# Varying a minibinder against a polysaccharide pyruvyl transferase family protein

Our target was a bacterial polysaccharide pyruvyl transferase family protein.

Target sequence: MTNAIVRHVEEHGFVPLSWAAGIGGSDYLNLGDALSPAMLSMLTGLPIQHEAMASDKLRMASVGSIGQNYKRGEVWFWGTGSSHYANGVGGEKTLYSRPANTDVHICSTRGPFSRKVLNDGAPVAPDSAFGDPVWILPDYYPGPVEKKWDLGVLIHLVDLADRDTEAHPKDYARYVVPDEFAGSVKLLNTVTPRTVDGLKRRLDDILSCRRLVSTSLHGMVFAESYGIPCLYFGVRGPNKGLATIDLNVEDDKQIDTRFTDLYLGMGKPRLPIYVQNRKLPTDWADVMRAVDKGWEPVSFDPRPMIDACPLPVNPISAPDGGTIFDHPLIRNMPLLGGERTAL

Starting binder: GDEEIKESLEKGLAALQKMRKKIESTMNNDDDISGEEWQDLQNMLKVVQELERWARRLLRNIGKGIEAAFEEFMELFTSVEKAYNFFFYN

A model of the two together, with the target as the first chain:
Amino acid sequence: MTNAIVRHVEEHGFVPLSWAAGIGGSDYLNLGDALSPAMLSMLTGLPIQHEAMASDKLRMASVGSIGQNYKRGEVWFWGTGSSHYANGVGGEKTLYSRPANTDVHICSTRGPFSRKVLNDGAPVAPDSAFGDPVWILPDYYPGPVEKKWDLGVLIHLVDLADRDTEAHPKDYARYVVPDEFAGSVKLLNTVTPRTVDGLKRRLDDILSCRRLVSTSLHGMVFAESYGIPCLYFGVRGPNKGLATIDLNVEDDKQIDTRFTDLYLGMGKPRLPIYVQNRKLPTDWADVMRAVDKGWEPVSFDPRPMIDACPLPVNPISAPDGGTIFDHPLIRNMPLLGGERTAL
Amino acid sequence: GDEEIKESLEKGLAALQKMRKKIESTMNNDDDISGEEWQDLQNMLKVVQELERWARRLLRNIGKGIEAAFEEFMELFTSVEKAYNFFFYN
């Protein structure tokens, strides 16, 4: 009906959306975060205006572990994740509490952990909607993409030595690819040029893998949503190699809380992972066998998340002879802070 | 002026390098880190690495009208330094 976001779009012509856009002077994009405006435009057919997290204006927030950053104004969360602590980076670390001067609307969250945090610890209602909005990307960009690699290894930014588009890991034995695997195992990252074509190319690189292991959150979202056999590439666990962890156990030191939130939100409380210490070489053949043996497709219904979107659903389609990335709303979408879709 | 900005950036870069090494060592060697603490360390490390890159860019551009960018850099640097000190010393 006529919620504040709908009224803003009717008046101004753009969805006010906040996400982790590139910071000043950054010379690259992070693929997962950069898809926040893309997914919303794909679902709604609407152009996007970037709004800063520190704004006192009305805005939506969607993709990212950013919910804890919002103060002042009015914010509408859709698919958003959150840290347990306010101002997760920067300032003094305090437990998150809903700010008194902020009008907060929780449409949906990435998972139940984020829901509980953003709702000041209140019990999570049984009909709460969950999911990362990137999950529906295959509906707009289904593939197929030609397979080039038996295994992709998607490396989180913190384990990289630089921000080159080719993945250059830090000097950890874990990531060494022996010559016998050089034609079958591909090291990847989420670093792209600051262009839509660069984002698409990196997505295609990931989709060209028959299997994926990842320490990047969106690496798991891409693999699971496209049905690519995958395991979280953990550094600790109950045993080396293929292991299963129970995500409902408090103080789980085996996996990043963001992954726990994601998978619990998708209804998967027991997760197979691959355990490999950073200081020891990886047996890549064993990794591939573990992925084949351990991975089960995630059975996640995104419809409650889609229905929770505060904007009318009006999905776009790829132009004739092109892909969704050729659609004007995607081609011209904002990539950096302060930008808007070029119409 | 320019010389003061340069000195601040050099000191900031050295501090960032020290923070990065401490965060990396903790992530590599501490078996008792909770899932939430791991997330905090990863977030800090990401920001510290980006600030190191940004500091180097700013140093290369001394005298080319970088005052506004320098102020933004110092704001984020101060924020991550506070988070770092809270994590390790509180």

Every structure and every effect on binding here came from computation rather than experiment.

## D32→Y

The first candidate modeled D32→Y, and it appeared to impair binding severely. In the binder's loop, D32 had only grazed the target's R236. With tyrosine there, the binder could not be placed reliably. Perhaps a bulky, neutral ring suited that arginine's surroundings less than a small acid did. The starting design remained the parent sequence.

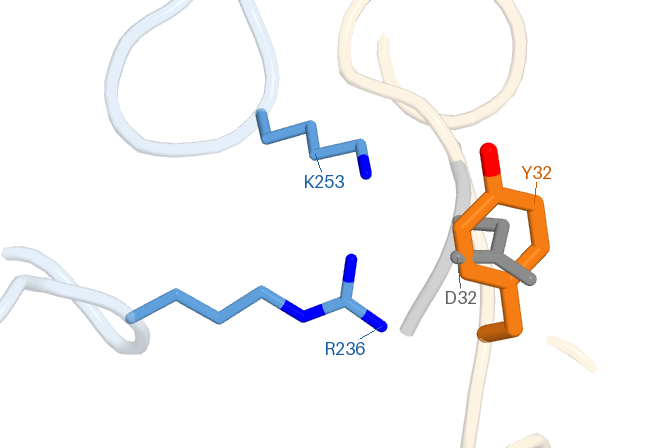
D32→Y near target R236 and K253, with the old side chain gray, the new one orange and target residues blue. Only one of the repeated predictions is pictured each time, with dashes for its possible hydrogen bonds; the text goes by what most predictions agree on, which may be fewer bonds.

## G35→R

Between the parent sequence and the G35→R candidate, the better predicted binder was the parent, by far. G35, in the binder's second helix, had lain just within reach of target D252 and K253. The candidate had no dependable docking arrangement, so we can only infer that a long, charged side chain did not fit where glycine had.

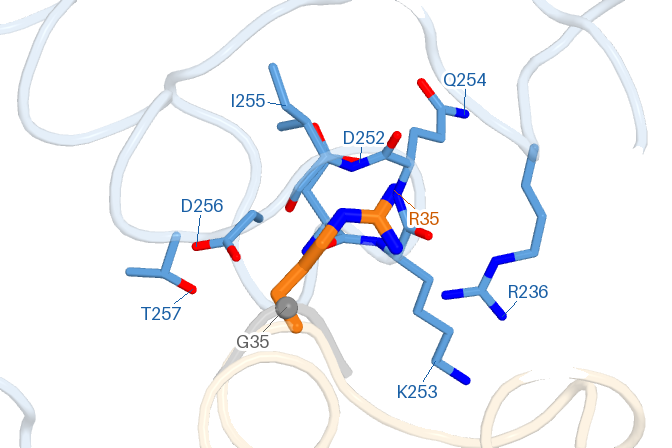
G35→R laid onto the parent's pose, near target R236, D252, K253 and T257.

## D40→T

D40→T made the binder no more or less sticky in the prediction, and was not kept. In the second helix, a salt bridge to target K93 gave way to threonine packing against target G90, while binder N28 stopped packing against target Y172. That salt bridge was apparently replaceable.

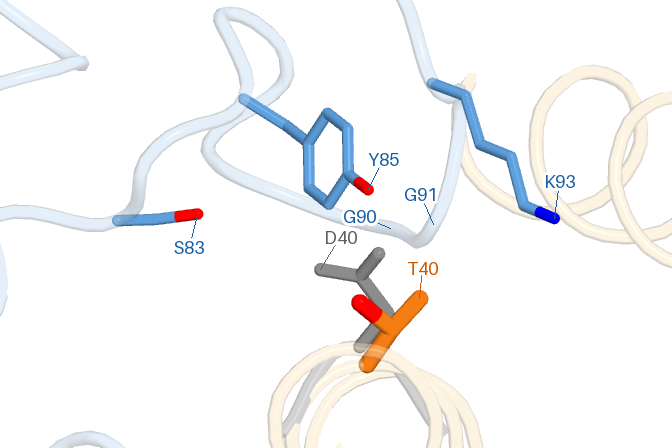
D40→T beside target Y85, G90 and K93.

## E36→R

Predicted binding under E36→R was badly impaired. The glutamate, also in the second helix, had merely brushed target Y85, yet reversing its charge left the binder without a convincing position. So faint a contact did not explain so large a loss.

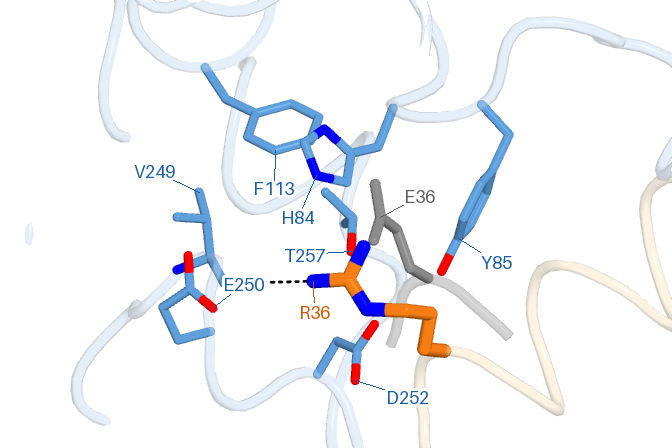
E36→R among target H84, Y85, E250 and D252.

## K82→Q

Next came K82→Q, which in the model seemed to leave binding unaffected. On the binder's third helix, lysine had skimmed target G91 and E92. Glutamine settled against G91, while binder N43 lost its packing with target V89. It looked like an even trade, and the parent sequence stayed.

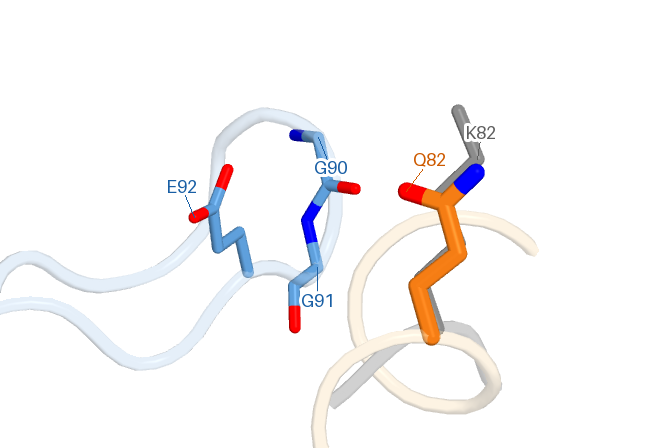
K82→Q beside target G90, G91 and E92.

## S34→K

Set against the S34→K candidate, the parent sequence was predicted to bind much better. The loop serine had made only glancing contact with target K253, and the candidate gave no trustworthy complex. Repulsion between the two lysines was a plausible cause, though we had no reliable contacts to confirm it.

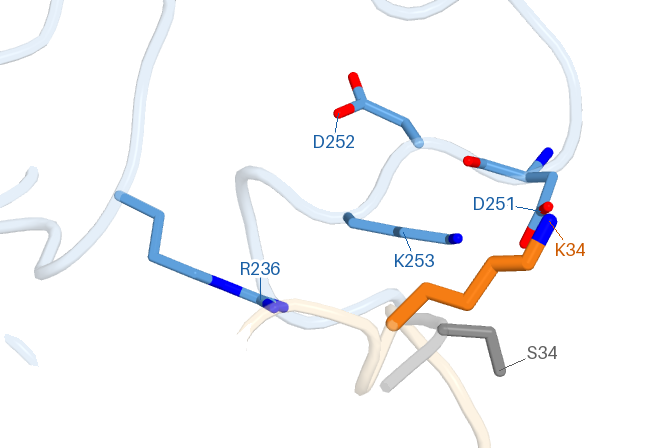
S34→K laid onto the parent's pose, near target R236, D251, D252 and K253.

## N28→L

N28→L rendered the modeled binder stickier toward the target. From the first helix, asparagine had hydrogen-bonded to target Y172 and R278 and rested against that tyrosine. Leucine gave up the hydrogen bonds and packed against Y172, R278 and K279. Elsewhere, binder E24 gained packing with target K170, and binder Q42 a hydrogen bond to target D256.

Why might leucine suit charged neighbors? Arginine and lysine carry their charges on hydrocarbon stems, which, alongside a tyrosine ring, probably offered it a greasy surface. This candidate became the parent sequence.

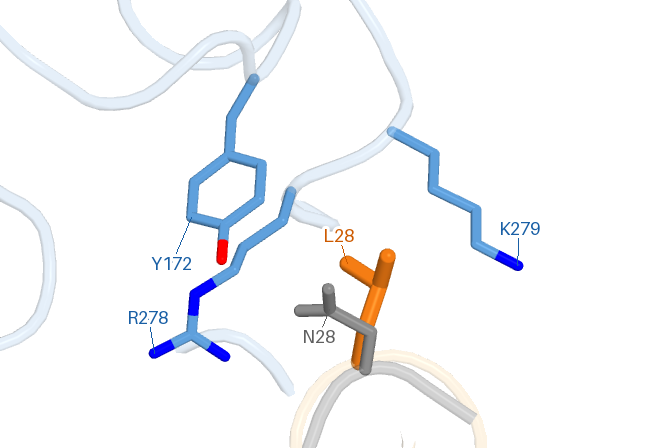
N28→L with target Y172, R278 and K279.

## K46→Y

With K46→Y, computed binding was greatly improved. In the middle of the second helix, lysine had leaned on target L157; tyrosine reached both L157 and I23. Binder W54 also picked up target I23, and binder R57 picked up target S26. The ring likely covered this hydrophobic patch better than a flexible, charged chain could.

There were costs. Binder R53 came close to the like-charged target R163. Binder D32 lost a salt bridge to target K253, binder G35 a backbone hydrogen bond to target T257, and binder E36 its packing with target H84. Even so, the mutation joined N28→L in the parent sequence.

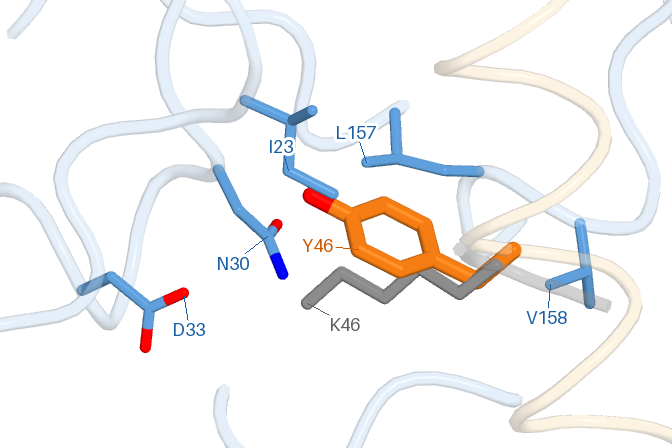
K46→Y with target I23, L157 and V158.

## Y46→F

Modeling Y46→F suggested essentially unchanged binding. Without the hydroxyl, the ring kept target L157 and exchanged I23 for V158. Binder E50 gained packing with target Y28, while binder R57 and K82 lost theirs with target S26 and E92, respectively. The aromatic ring thus seemed to be what mattered. Tyrosine was retained.

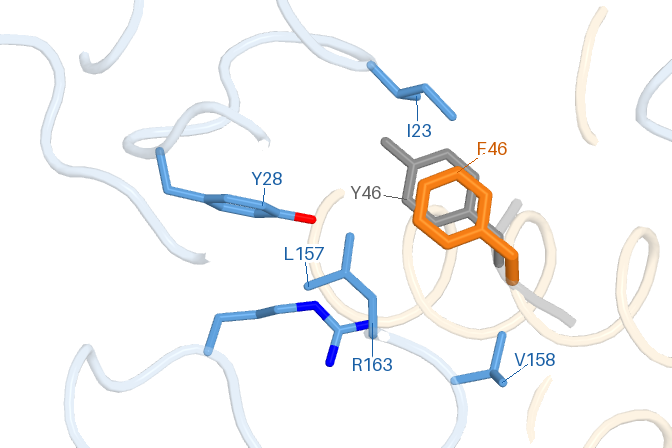
Y46→F with target I23, Y28, L157 and V158.

## I33→L

Of the parent sequence and the I33→L candidate, the better predicted binder was the candidate. Either loop residue made a backbone hydrogen bond to target R236, so the local contact did not explain the gain.

Farther off, binder E36, Q42 and E50 gained packing with target Y85, H156 and Y28, respectively. Binder R57 lost its hydrogen bond to the target's I23 backbone and its packing with S26, and binder K82 slipped off target E92. Moving the side chain's branch point may have subtly reseated the binder. I33→L was carried forward.

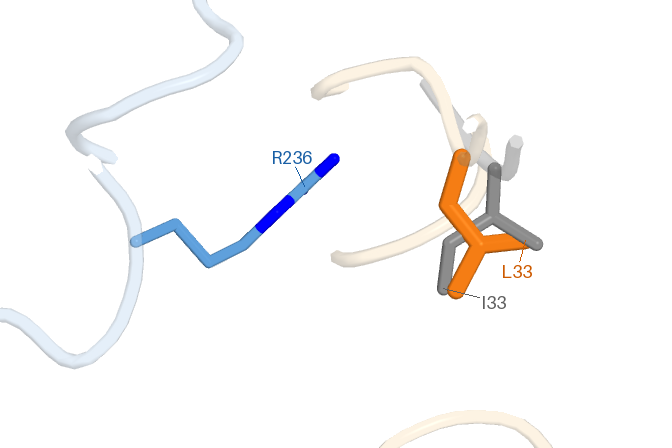
I33→L beside target R236.

## L45→Y

L45→Y was predicted to make the binder far less sticky. Both residues met target V158 from the second helix, but with tyrosine, binder L28 lost its packing with target K279, and binder Q42 with target H156. The larger, more polar side chain may have nudged the surfaces apart, right next to a position where a ring had been welcome. Leucine stayed.

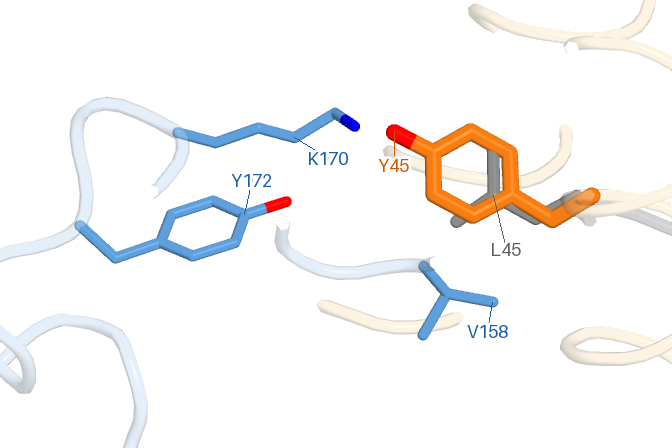
L45→Y with target V158, K170 and Y172.

## Q49→M

Expected binding under Q49→M was preserved. In the second helix, glutamine had hydrogen-bonded to target K170, whereas methionine lay against K170 and V158. Nonpolar contact apparently made up for the polar one, and the parent sequence kept its glutamine.

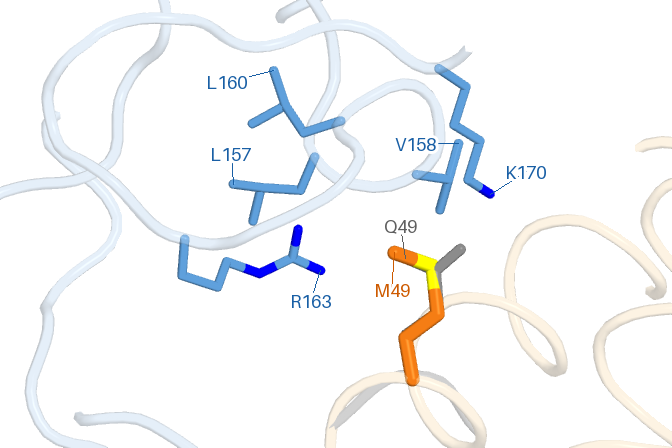
Q49→M with target V158, R163 and K170.

## M27→K

The M27→K model pointed to weaker binding. In the first helix, methionine had scarcely reached target R278, and lysine put a positive charge close to it. Binder D40 gained packing with target Y85, but binder E36 lost both its packing and its hydrogen bond there, and binder Q39 lost its hydrogen bond to target T257. Repulsion may have shifted the interface, and the mutation was dropped.

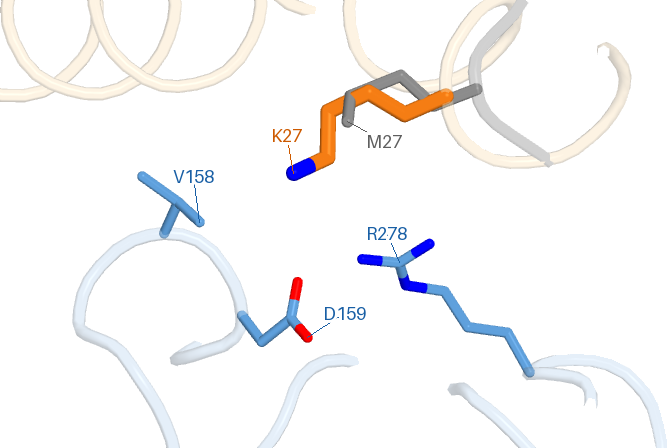
M27→K with target V158, D159 and R278.

## Q39→H

Neither the parent sequence nor the Q39→H candidate emerged as the better predicted binder. Both second-helix residues packed against target D256, and histidine replaced the hydrogen bond to target T257 with one to the target's D252 backbone. One polar partner seemed as good as the other, so glutamine remained.

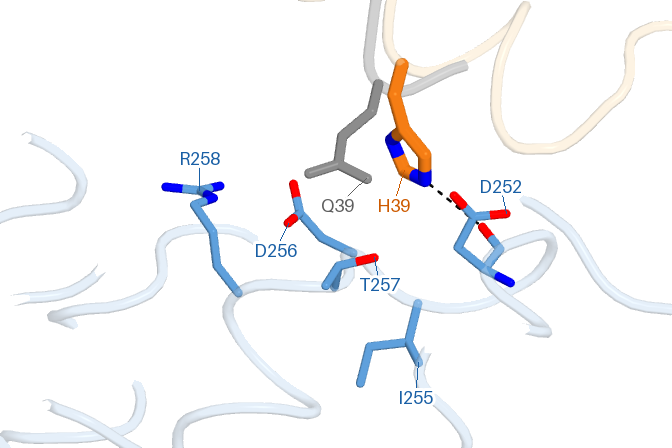
Q39→H with target D252, D256 and T257.

## N28→L + I33→L + K46→Y

The best design overall carried N28→L + I33→L + K46→Y. It was predicted to bind far better than the start, with a confidently modeled interface.

Final binder: GDEEIKESLEKGLAALQKMRKKIESTMLNDDDLSGEEWQDLQNMLYVVQELERWARRLLRNIGKGIEAAFEEFMELFTSVEKAYNFFFYN

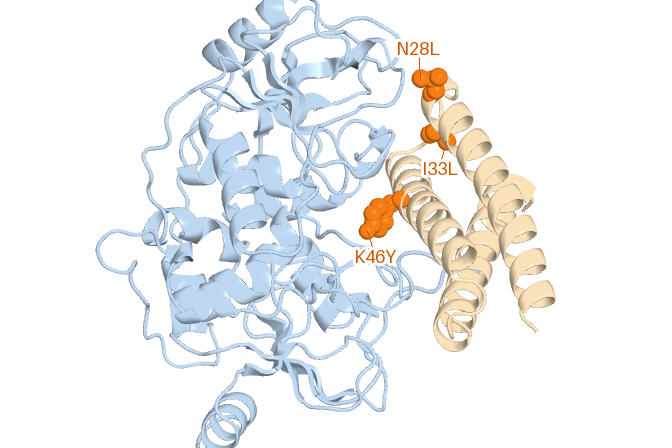
The final complex, with the target pale blue, the binder pale orange and the side chains from N28→L + I33→L + K46→Y as orange spheres.

So what did this target want? The predictions favored an aromatic ring at binder position 46 against target L157, leucine at 28 against target Y172, R278 and K279, and leucine at 33, its backbone bonded to target R236. Binder W38 and W54 supplied further packing, and binder E24, E50 and R53 formed salt bridges with target K170, R163 and D27, respectively, although none of these was varied. Binder positions 39, 40, 49 and 82 each tolerated the alternative tried.

The predictions disfavored tyrosine in place of binder L45, a positive charge at 27 near target R278, and the bulky or positive replacements tried at 32, 34, 35 and 36. Lightly as those last residues touched the target, the models favored keeping them small or acidic.